Antibody Fv mutants against a FaeA-like family protein

The target is a FaeA-like family protein from Enterobacterales, possibly a single domain of it.

Target sequence: MENRKNSTQPSQTDQVFNVISKLCTVQEMQMAPPPESWPSTRDVAEQCDFTIYKARYLLLKLTDSGLVMVTPSPVKNSLRWYK

Starting antibody, VH and VL: VH: QVQLPESGPRLVKPSETLSLTCSVSGESFSPLTGDETWIRQHPGKGLEWIGNIFYEGDESYSPSLKTRLTISIDTSKNQFYLRLNSATAADTAVYYCARLTLLKSKDGQVALAMDVWGQGTTVTVSS VL: DIVMTQSPLSLPVTPGEPASISCRSSQSLDEDNFDTTLDWYLQKPGQSPQLLIYLIENRFSGVPDRFSGSGSGTYFTLKISRVEAEDVGVYYCMQLNHEPPTFGQGTKVEIK

Structure prediction before any mutation:
Amino acid sequence: MENRKNSTQPSQTDQVFNVISKLCTVQEMQMAPPPESWPSTRDVAEQCDFTIYKARYLLLKLTDSGLVMVTPSPVKNSLRWYK
Amino acid sequence: QVQLPESGPRLVKPSETLSLTCSVSGESFSPLTGDETWIRQHPGKGLEWIGNIFYEGDESYSPSLKTRLTISIDTSKNQFYLRLNSATAADTAVYYCARLTLLKSKDGQVALAMDVWGQGTTVTVSS
Amino acid sequence: DIVMTQSPLSLPVTPGEPASISCRSSQSLDEDNFDTTLDWYLQKPGQSPQLLIYLIENRFSGVPDRFSGSGSGTYFTLKISRVEAEDVGVYYCMQLNHEPPTFGQGTKVEIK
């Protein structure tokens, strides 16, 4: 089956990973960032211009592959995602 | 086997709050299994998505209801709650909760789908 | 909001014959490098809805192979190769690509 993603653009999964990488880098530069400042699903969705549905399942896909981690419980009313 | 019984008062007076509980049994919650959606169906009509809450607590609401609607989760009780303020006769419907889960295709693509539904509970808003 | 329009709204069928239901979205559901979330649900008389097809063409566990889905862009189809009496009910398409998620208005399949 031919791949219909005939493009050099990053995949949506890569876009989400890049956003997490950027947001985590900014947090690390702030020295000892509190966990509640780590990206939420909504933060990722807004940066990628995705729905929260799309952002959530892409984040879960990245977590399943070991590239992204998630807090074991909500922090400031949301799970938080990090590298 | 996952089950999602809905419960709550079957009769609600106009202007009061419609409150429902969805109790999840058969599995513990996790980031992959704790998502929940509320759907309603007016008498003789089709399905209407009204809101969703993800395990992480992020909510999404139908634009027509979002000023009156709150969905919440208590992970320690495996329960989801729906509260619809200022009920009117137009809110009379069967209310369903459904599990929103991640499914994979043979090609490794992923999609969200509602794979388990509750039996539904009828709520009548009447004087 | 994306409007999902189903056709026909009522579909009387003879058992053993094929049936086809279409679902059209008001905007393309195709996005580069993203999986289109277009699902089909069946609500049998007196029952809760049940998932039939997810991600356009994937049959959910336990769904008979007489059901198939196809489509892209703005146009999607559910086909039943040979309708059986147990297939009566209302069929709904649903998109989850865009907020808010929306259902089609339903197609009532009944034995004539």
């Amino acid at each position: 089956m031919e791949n219909r993603k005939n493009s050099t653009q990053p995949s949506q999964t890569d876009q989400v990973f890049n956003v997490i990488s950027k947001l985590c880098t900014v947090q690390e530069m702030q020295m000892a960032p509190p966990p509640e400042s780590w990206p939420s699903t909504r933060d990722v969705a807004e940066q990628c211009d995705f729905t929260i549905y799309k952002a959530r399942y892409l984040l879960l896909k990245l977590t399943d592959s070991g590239l992204v981690m998630v807090t074991p419980s909500p922090v400031k009313n949301s799970l938080r995602w990090y590298k | 086997q996952v089950q999602l019984p809905e419960s709550g008062p079957r009769l609600v007076k106009p202007s009061e709050t419609l409150s429902l509980t969805c109790s999840v049994s058969g599995e513990s919650f996790s980031p992959l299994t704790g998502d929940e959606t509320w759907i309603r169906q007016h008498p003789g009509k089709g399905l209407e998505w009204i809101g969703n809450i993800f395990y992480e607590g992020d909510e999404s609401y139908s634009p027509s209801l979002k000023t009156r609607l709150t969905i919440s989760i208590d992970t320690s009780k495996n329960q989801f709650y729906l509260r619809l303020n200022s009920a009117t006769a137009a809110d009379t419907a069967v209310y369903y909760c459904a599990r929103l889960t991640l499914l994979k295709s043979k090609d490794g693509q992923v999609a969200l789908a509602m794979d388990v539904w509750g039996q539904g509970t009828t709520v009548t808003v009447s004087s | 909001d994306i409007v999902m329009t189903q056709s026909p709204l009522s579909l009387p069928v003879t058992p053993g014959e094929p049936a086809s239901i279409s679902c059209r979205s008001s905007q393309s559901l195709d996005e580069d490098n993203f999986d289109t979330t277009l699902d089909w649900y069946l609500q049998k008389p007196g029952q809760s809805p049940q998932l039939l097809i997810y991600l356009i063409e994937n049959r959910f566990s336990g769904v008979p192979d007489r059901f198939s889905g196809s489509g892209s862009g703005t146009y999607f189809t559910l086909k039943i190769s040979r309708v059986e009496a147990e297939d009566v009910g209302v069929y709904y398409c649903m998109q989850l690509n865009h907020e808010p998620p929306t259902f089609g208005q339903g197609t009532k399949v009944e034995i004539k």

Everything said here about structure and binding comes from a prediction model; none of it has been measured in an assay.

1. The first mutant carries two VH replacements, S60R in CDR-H2 and G108N in CDR-H3, with residues counted straight along each chain. The starting antibody is the current lead, and its predicted placement on the target is too uncertain to assign either residue a contact. By the score, the mutant is level with the lead, which stays. R60 and N108 have no dependable contacts either, so the model offers no structural reason.

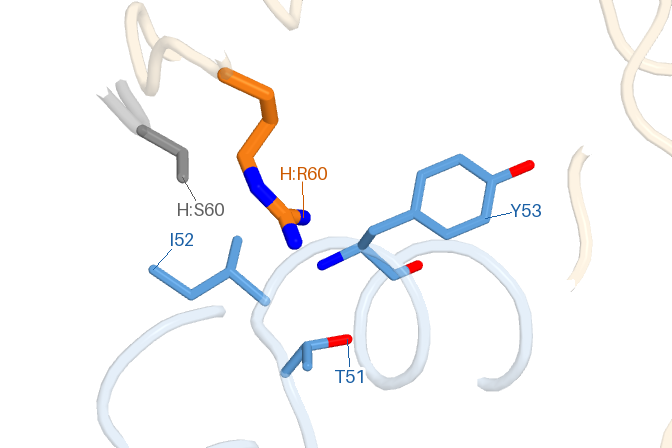
Close-up of VH S60R near target residues T51, I52 and Y53, with the old side chain in gray, the new one in orange and the target in blue. Each close-up shows one of several predicted models, with close polar atoms joined by dashes; some don't hold up in repeat predictions, and the text doesn't count them.

2. Next come L32R in CDR-H1 and L102V in CDR-H3, both in VH. Neither leucine has a reliably placed partner in the current lead. The computed result is again no real change, and the starting antibody remains the lead. One replacement adds a positive charge and the other trims a greasy side chain, but without a trustworthy pose neither effect can be read.

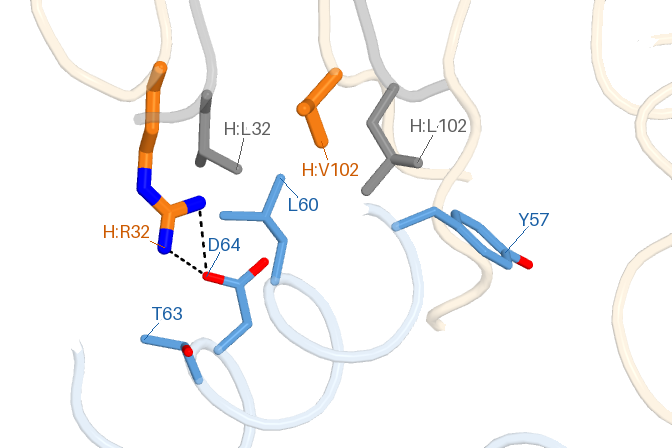
Close-up of VH L32R and L102V near target residues Y57, L60, T63 and D64.

3. This mutant pairs L102P with K104F, both in CDR-H3 of VH. The old leucine and lysine still have no settled contacts to lose. The mutant is neither a better nor a poorer predicted binder, so the lead is unchanged. P102 and F104 are not confidently placed, and the contacts explain nothing here.

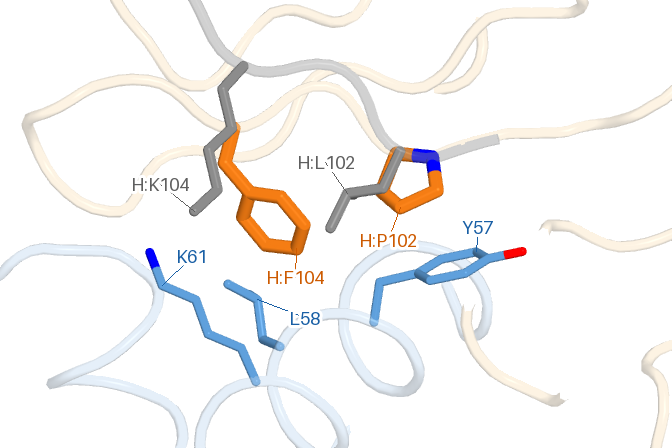
Close-up of VH L102P and K104F, with the old binder laid onto the new pose, near target residues Y57, L58 and K61.

4. Two conservative VH replacements follow: L32I in CDR-H1 and E56D in CDR-H2. Their predecessors, too, lack a defined place on the target. Together they are computed to be favorable, and this mutant becomes the current lead. A usable pose now appears: I32 rests against target L60, while D56 hydrogen-bonds to T41 and touches L79. Perhaps the shorter acid fits better beside T41, though the pair was tested together and the credit can't be divided.

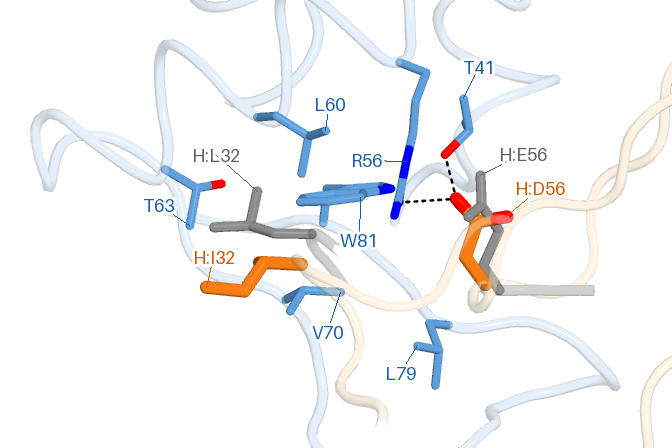
Close-up of VH L32I and E56D near target residues T41, R56, L60, T63, V70, L79 and W81.

5. Staying in CDR-H2 of VH, this mutant combines Y55F and D56N. In the lead, Y55 lies against target L79, and D56 has the T41 hydrogen bond and the L79 contact just described. The mutant is a poorer predicted binder, and the lead is kept. Neither new residue is confidently placed. Y55F removes a hydroxyl and D56N a negative charge; either loss might contribute, and this test can't separate them.

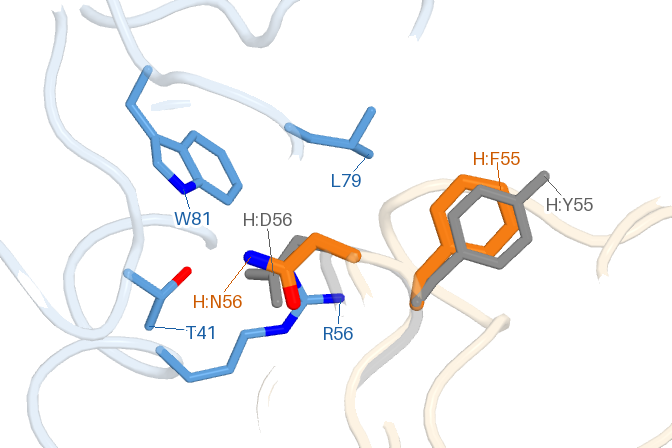
Close-up of VH Y55F and D56N, with the mutant laid onto the earlier design's pose, near target residues T41, R56, L79 and W81.

6. Here are three replacements: D58Q in CDR-H2 of VH, with N33L in CDR-L1 and E99R in CDR-L3 of VL. D58 is busy, forming a salt bridge with target R42, a hydrogen bond to that residue's backbone, and packing against R42 and I52. N33 touches S11, and E99 lies against T51 and Y53. The triple mutant is inferior by the score and is set aside. All three positions lose their defined contacts. Glutamine has no charge to pair with R42, a plausible part of the cause, but the other two changes are mixed in.

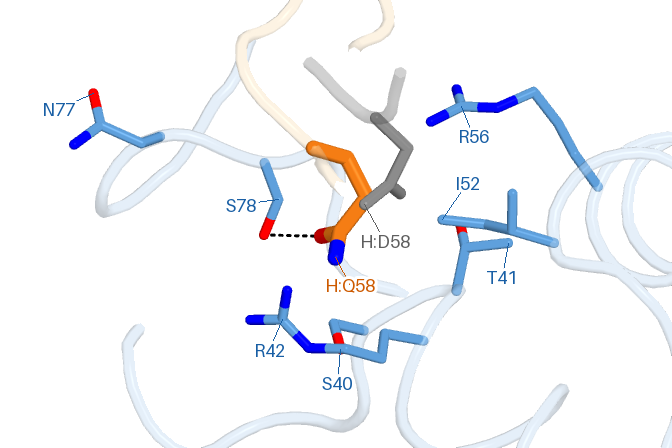
Close-up of VH D58Q near target residues S40, T41, R42, I52, R56, N77 and S78.

7. D56N returns, now with L102I and V110I in CDR-H3, all in VH. D56 still bonds to T41 and touches L79; L102 packs against L60; V110 makes a backbone hydrogen bond to Y57 and packs on Y57 and K61. The result is computed to be unfavorable, so the lead stands. No replacement keeps a confident contact. Both isoleucines are still greasy, so loss of hydrophobic character is an unlikely explanation, and the contacts don't single out a culprit.

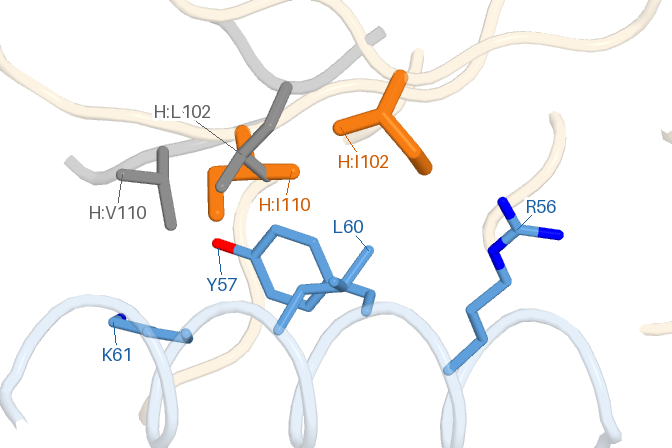
Close-up of VH L102I and V110I near target residues R56, Y57, L60 and K61.

8. This mutant joins D58T in VH to E99D in VL. D58 begins with its salt bridge, hydrogen bond and packing at R42, plus packing on I52; E99 begins against T51 and Y53. By the score, nothing much changes, and the lead remains. T58 gives up the charge pairing but packs on T41, R42 and I52, while D99 only grazes its old neighbors. Elsewhere in VH, L102 gains Y57, W49 and S60 lose Y53, and V110 loses its backbone bond to Y57. Threonine's packing may partly offset the lost charge.

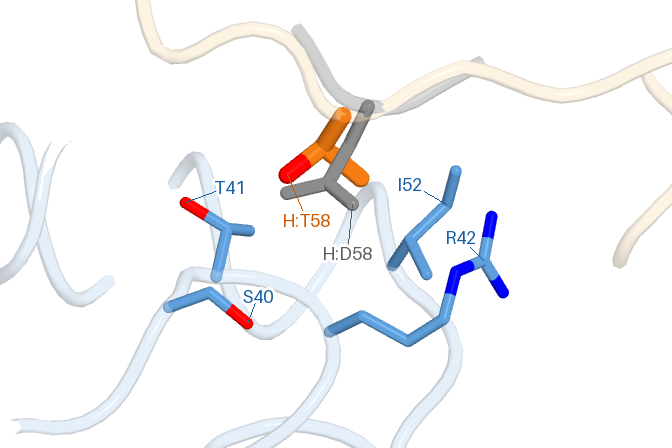
Close-up of VH D58T near target residues S40, T41, R42 and I52.

9. A single VL replacement, N33S in CDR-L1, comes next. N33 does little in the lead beyond touching S11. The mutant is a predicted match for the lead, no more, and isn't carried forward. S33 keeps S11 and adds packing and a hydrogen bond at Q12, while VH E59 loses a backbone hydrogen bond to R42. The small polar gain and that loss may roughly cancel.

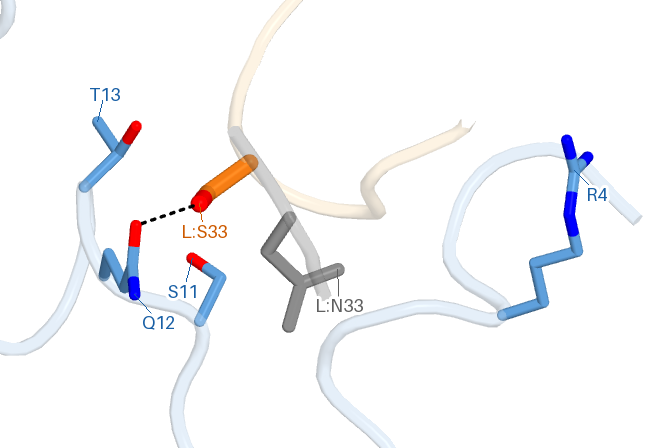
Close-up of VL N33S near target residues R4, S11, Q12 and T13.

10. Now three replacements arrive together: L112F in CDR-H3 of VH, and F34V in CDR-L1 and P101F in CDR-L3 of VL. L112 packs on Y57, F34 on K54, Y57 and L58, and P101 on Y53. This mutant is far superior by the score and becomes the current lead. F112 reaches Y53, Y57 and L60; V34 touches Q12 and Y57; F101 stays on Y53. VH D35 gains packing on R56, and VL L96 a backbone hydrogen bond to Y53, while VH W49 and N52 lose their Y53 contacts. A large aromatic ring at 112 plausibly suits this tyrosine-rich surface, but the gain belongs to all three changes.

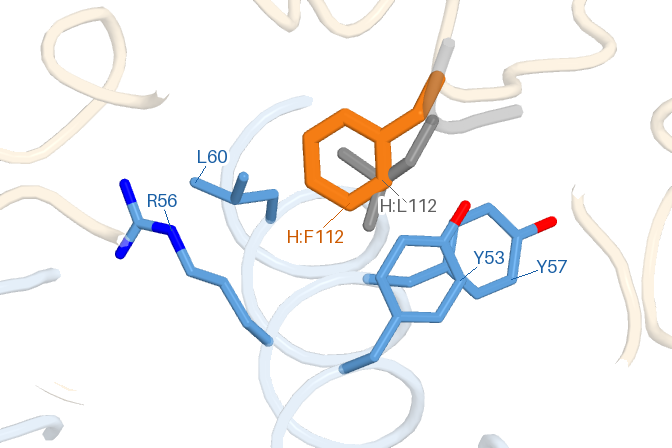
Close-up of VH L112F near target residues Y53, R56, Y57 and L60.

11. Two of those positions change again, with F112D in VH and F101W in VL. F112 covers Y53, Y57 and L60, and F101 sits on Y53. The double mutant is computed to be strongly unfavorable, and the lead is retained. Both residues lose their confident placement. A small, charged aspartate is a poor stand-in for a phenylalanine among greasy and aromatic neighbors, a likely reason, although the tryptophan hasn't been tested alone.

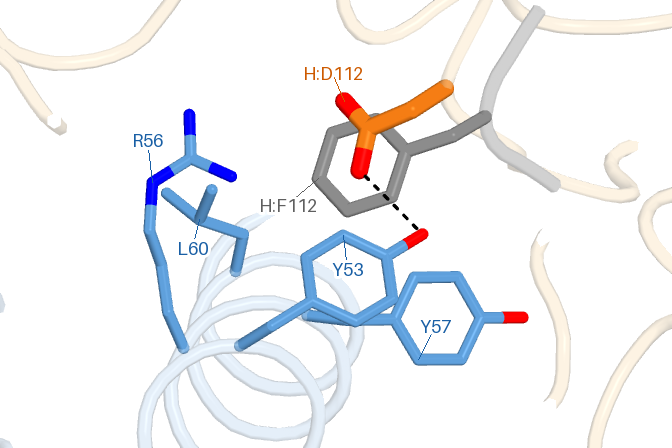
Close-up of VH F112D near target residues Y53, R56, Y57 and L60.

12. Back to VL position 33, this time with N33D alone. The asparagine still makes only its contact with S11. The mutant is a better predicted binder and takes over as the current lead. The side chain of D33 hydrogen-bonds to S11 and T13 and to the backbone of Q12 and T13; the residue also packs on T13, and its own backbone bonds to K61. Nearby in VL, D32 gains a backbone bond to Q12 and D35 a hydrogen bond to Y57. An acid seems well matched to this polar stretch, with its many hydrogen-bonding groups.

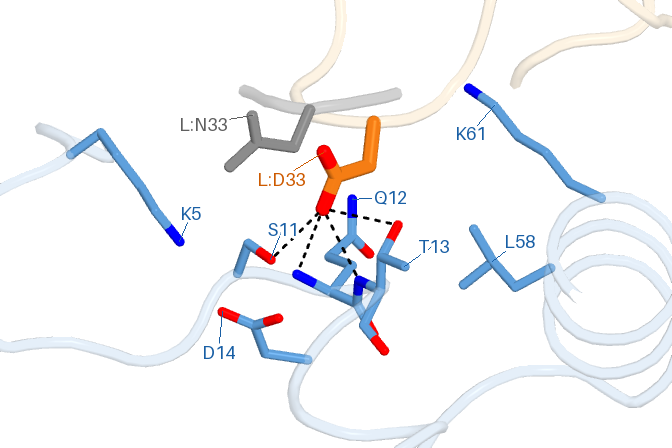
Close-up of VL N33D near target residues K5, S11, Q12, T13, D14, L58 and K61.

13. Three replacements follow: P31H and D58E in VH, and D33H in VL. P31 makes a backbone hydrogen bond to R56 and packs on P72 and L79; D58 pairs with R42 and packs on I52; D33 holds the network just described. The mutant is inferior by the score, leaving the lead in place. H31 keeps its backbone bond but packs on V70 instead, and E58 keeps the salt bridge. H33 retains only S11. VH D56 regains T41 and K104 touches D64, but VH I32 loses L60 and VL D35 loses Y57. Losing the acid at VL 33 is the clearest loss, though not an isolated one.

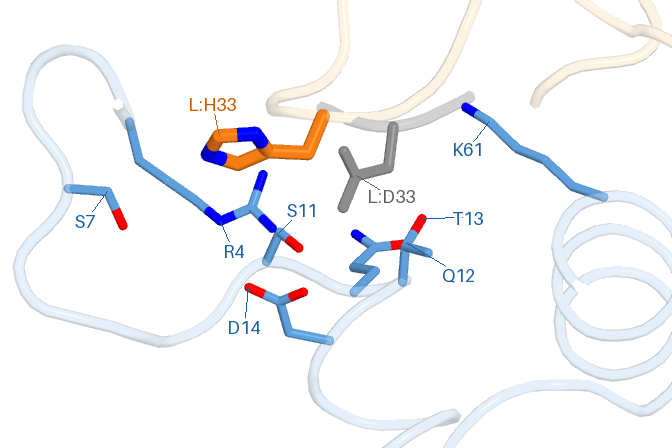
Close-up of VL D33H near target residues R4, S7, S11, Q12, T13, D14 and K61.

14. E59T in CDR-H2 of VH is tested alone. E59 is only marginally in contact with R42. The computed effect is negligible, and the lead stays. T59 just grazes I52 instead, so a peripheral position probably explains the indifference.

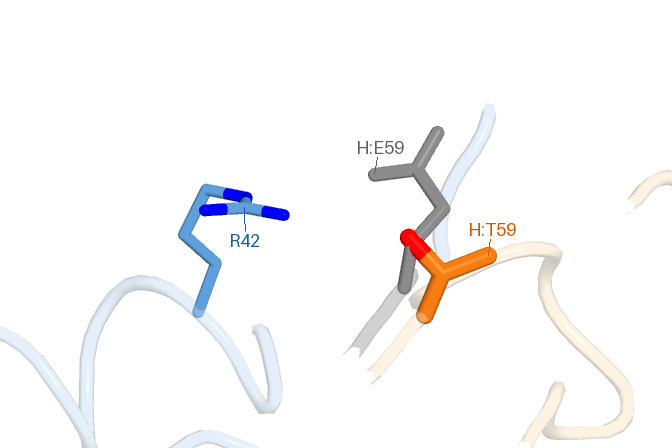
Close-up of VH E59T near target residue R42.

15. Another lone VH replacement is Y55D. The tyrosine packs on P74 and L79. The aspartate version is a poorer predicted binder and is dropped. D55 gains a salt bridge with R56 and still touches L79, but P74 is lost; neighboring D56 also leaves L79, while K104 picks up D64. The new charge pair apparently doesn't repay the loss of a broad aromatic side chain.

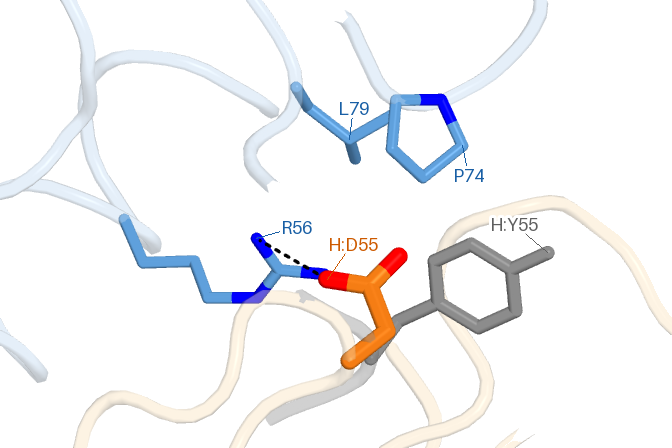
Close-up of VH Y55D near target residues R56, P74 and L79.

16. In CDR-L3 of VL, L96G is made by itself. L96 contributes a backbone hydrogen bond to Y53. The replacement is computed to be unfavorable, so the lead is untouched. G96 scarcely meets Y53, and VH D35 loses its packing on R56. Glycine's extra flexibility may make that backbone bond harder to hold.

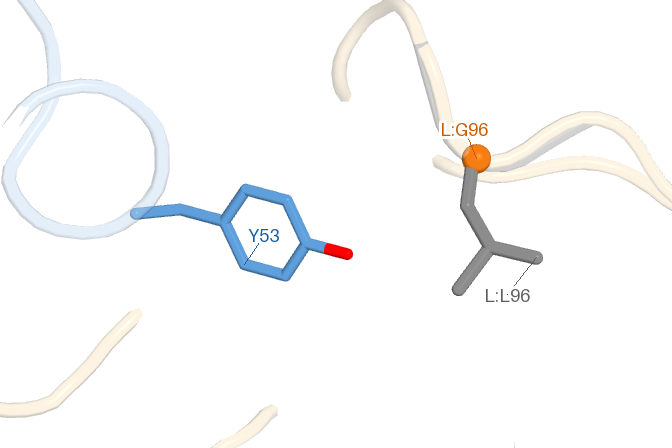
Close-up of VL L96G near target residue Y53.

17. This mutant combines V110L in VH with T37S in VL. V110 makes its backbone hydrogen bond to Y57 and packs on Y57 and K61; T37 has no steady contact. By the score, the two designs are about equal, and the lead is not replaced. L110 keeps the backbone bond and packs on K61 and D64, S37 remains uninvolved, and VH I32 loses L60. Swapping one greasy side chain for another probably changes little.

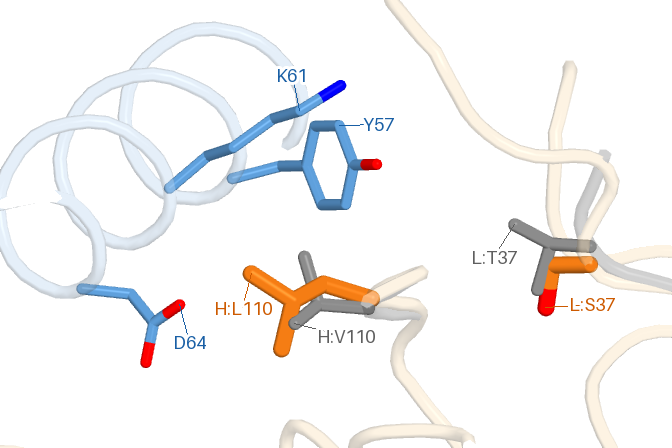
Close-up of VH V110L and VL T37S near target residues Y57, K61 and D64.

The overall best is the mutant from paragraph 12, with L32I, E56D and L112F in VH and N33D, F34V and P101F in VL. It is a far better predicted binder than the starting antibody, and its modelled interface carries moderate confidence.

Final antibody, VH and VL: VH: QVQLPESGPRLVKPSETLSLTCSVSGESFSPITGDETWIRQHPGKGLEWIGNIFYDGDESYSPSLKTRLTISIDTSKNQFYLRLNSATAADTAVYYCARLTLLKSKDGQVAFAMDVWGQGTTVTVSS VL: DIVMTQSPLSLPVTPGEPASISCRSSQSLDEDDVDTTLDWYLQKPGQSPQLLIYLIENRFSGVPDRFSGSGSGTYFTLKISRVEAEDVGVYYCMQLNHEPFTFGQGTKVEIK

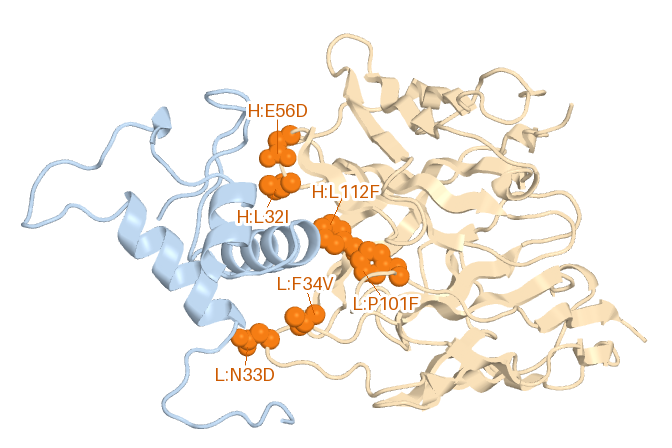
The whole final complex, with the target in pale blue, the binder in pale orange and the side chains that differ from the start as orange spheres.

What does this target want from a binder? The predictions favor a large aromatic side chain at VH 112, against Y53, Y57 and L60; aspartate there sits in a much poorer mutant, though always with partners. VH 55 favors tyrosine over aspartate, a result that stands on its own. VL 33 favors aspartate over asparagine, also tested alone, while serine brings no gain. At VL 96, leucine is preferred to glycine.

The target also offers positive charges, and the final model meets them with acids: VH D58 at R42, VH D35 at R56, VL E31 at K54 and VL D35 at K61. The need for charge at VH 58 remains uncertain, since threonine, tested with a second change, costs little. Aspartate at VH 56 belongs to a favorable pair, and asparagine there appears only in poorer combinations. VH 59 looks tolerant.

The predictions therefore advise against placing an acid where an aromatic side chain covers greasy surface, even with an arginine nearby, and against giving up the aspartate at VL 33.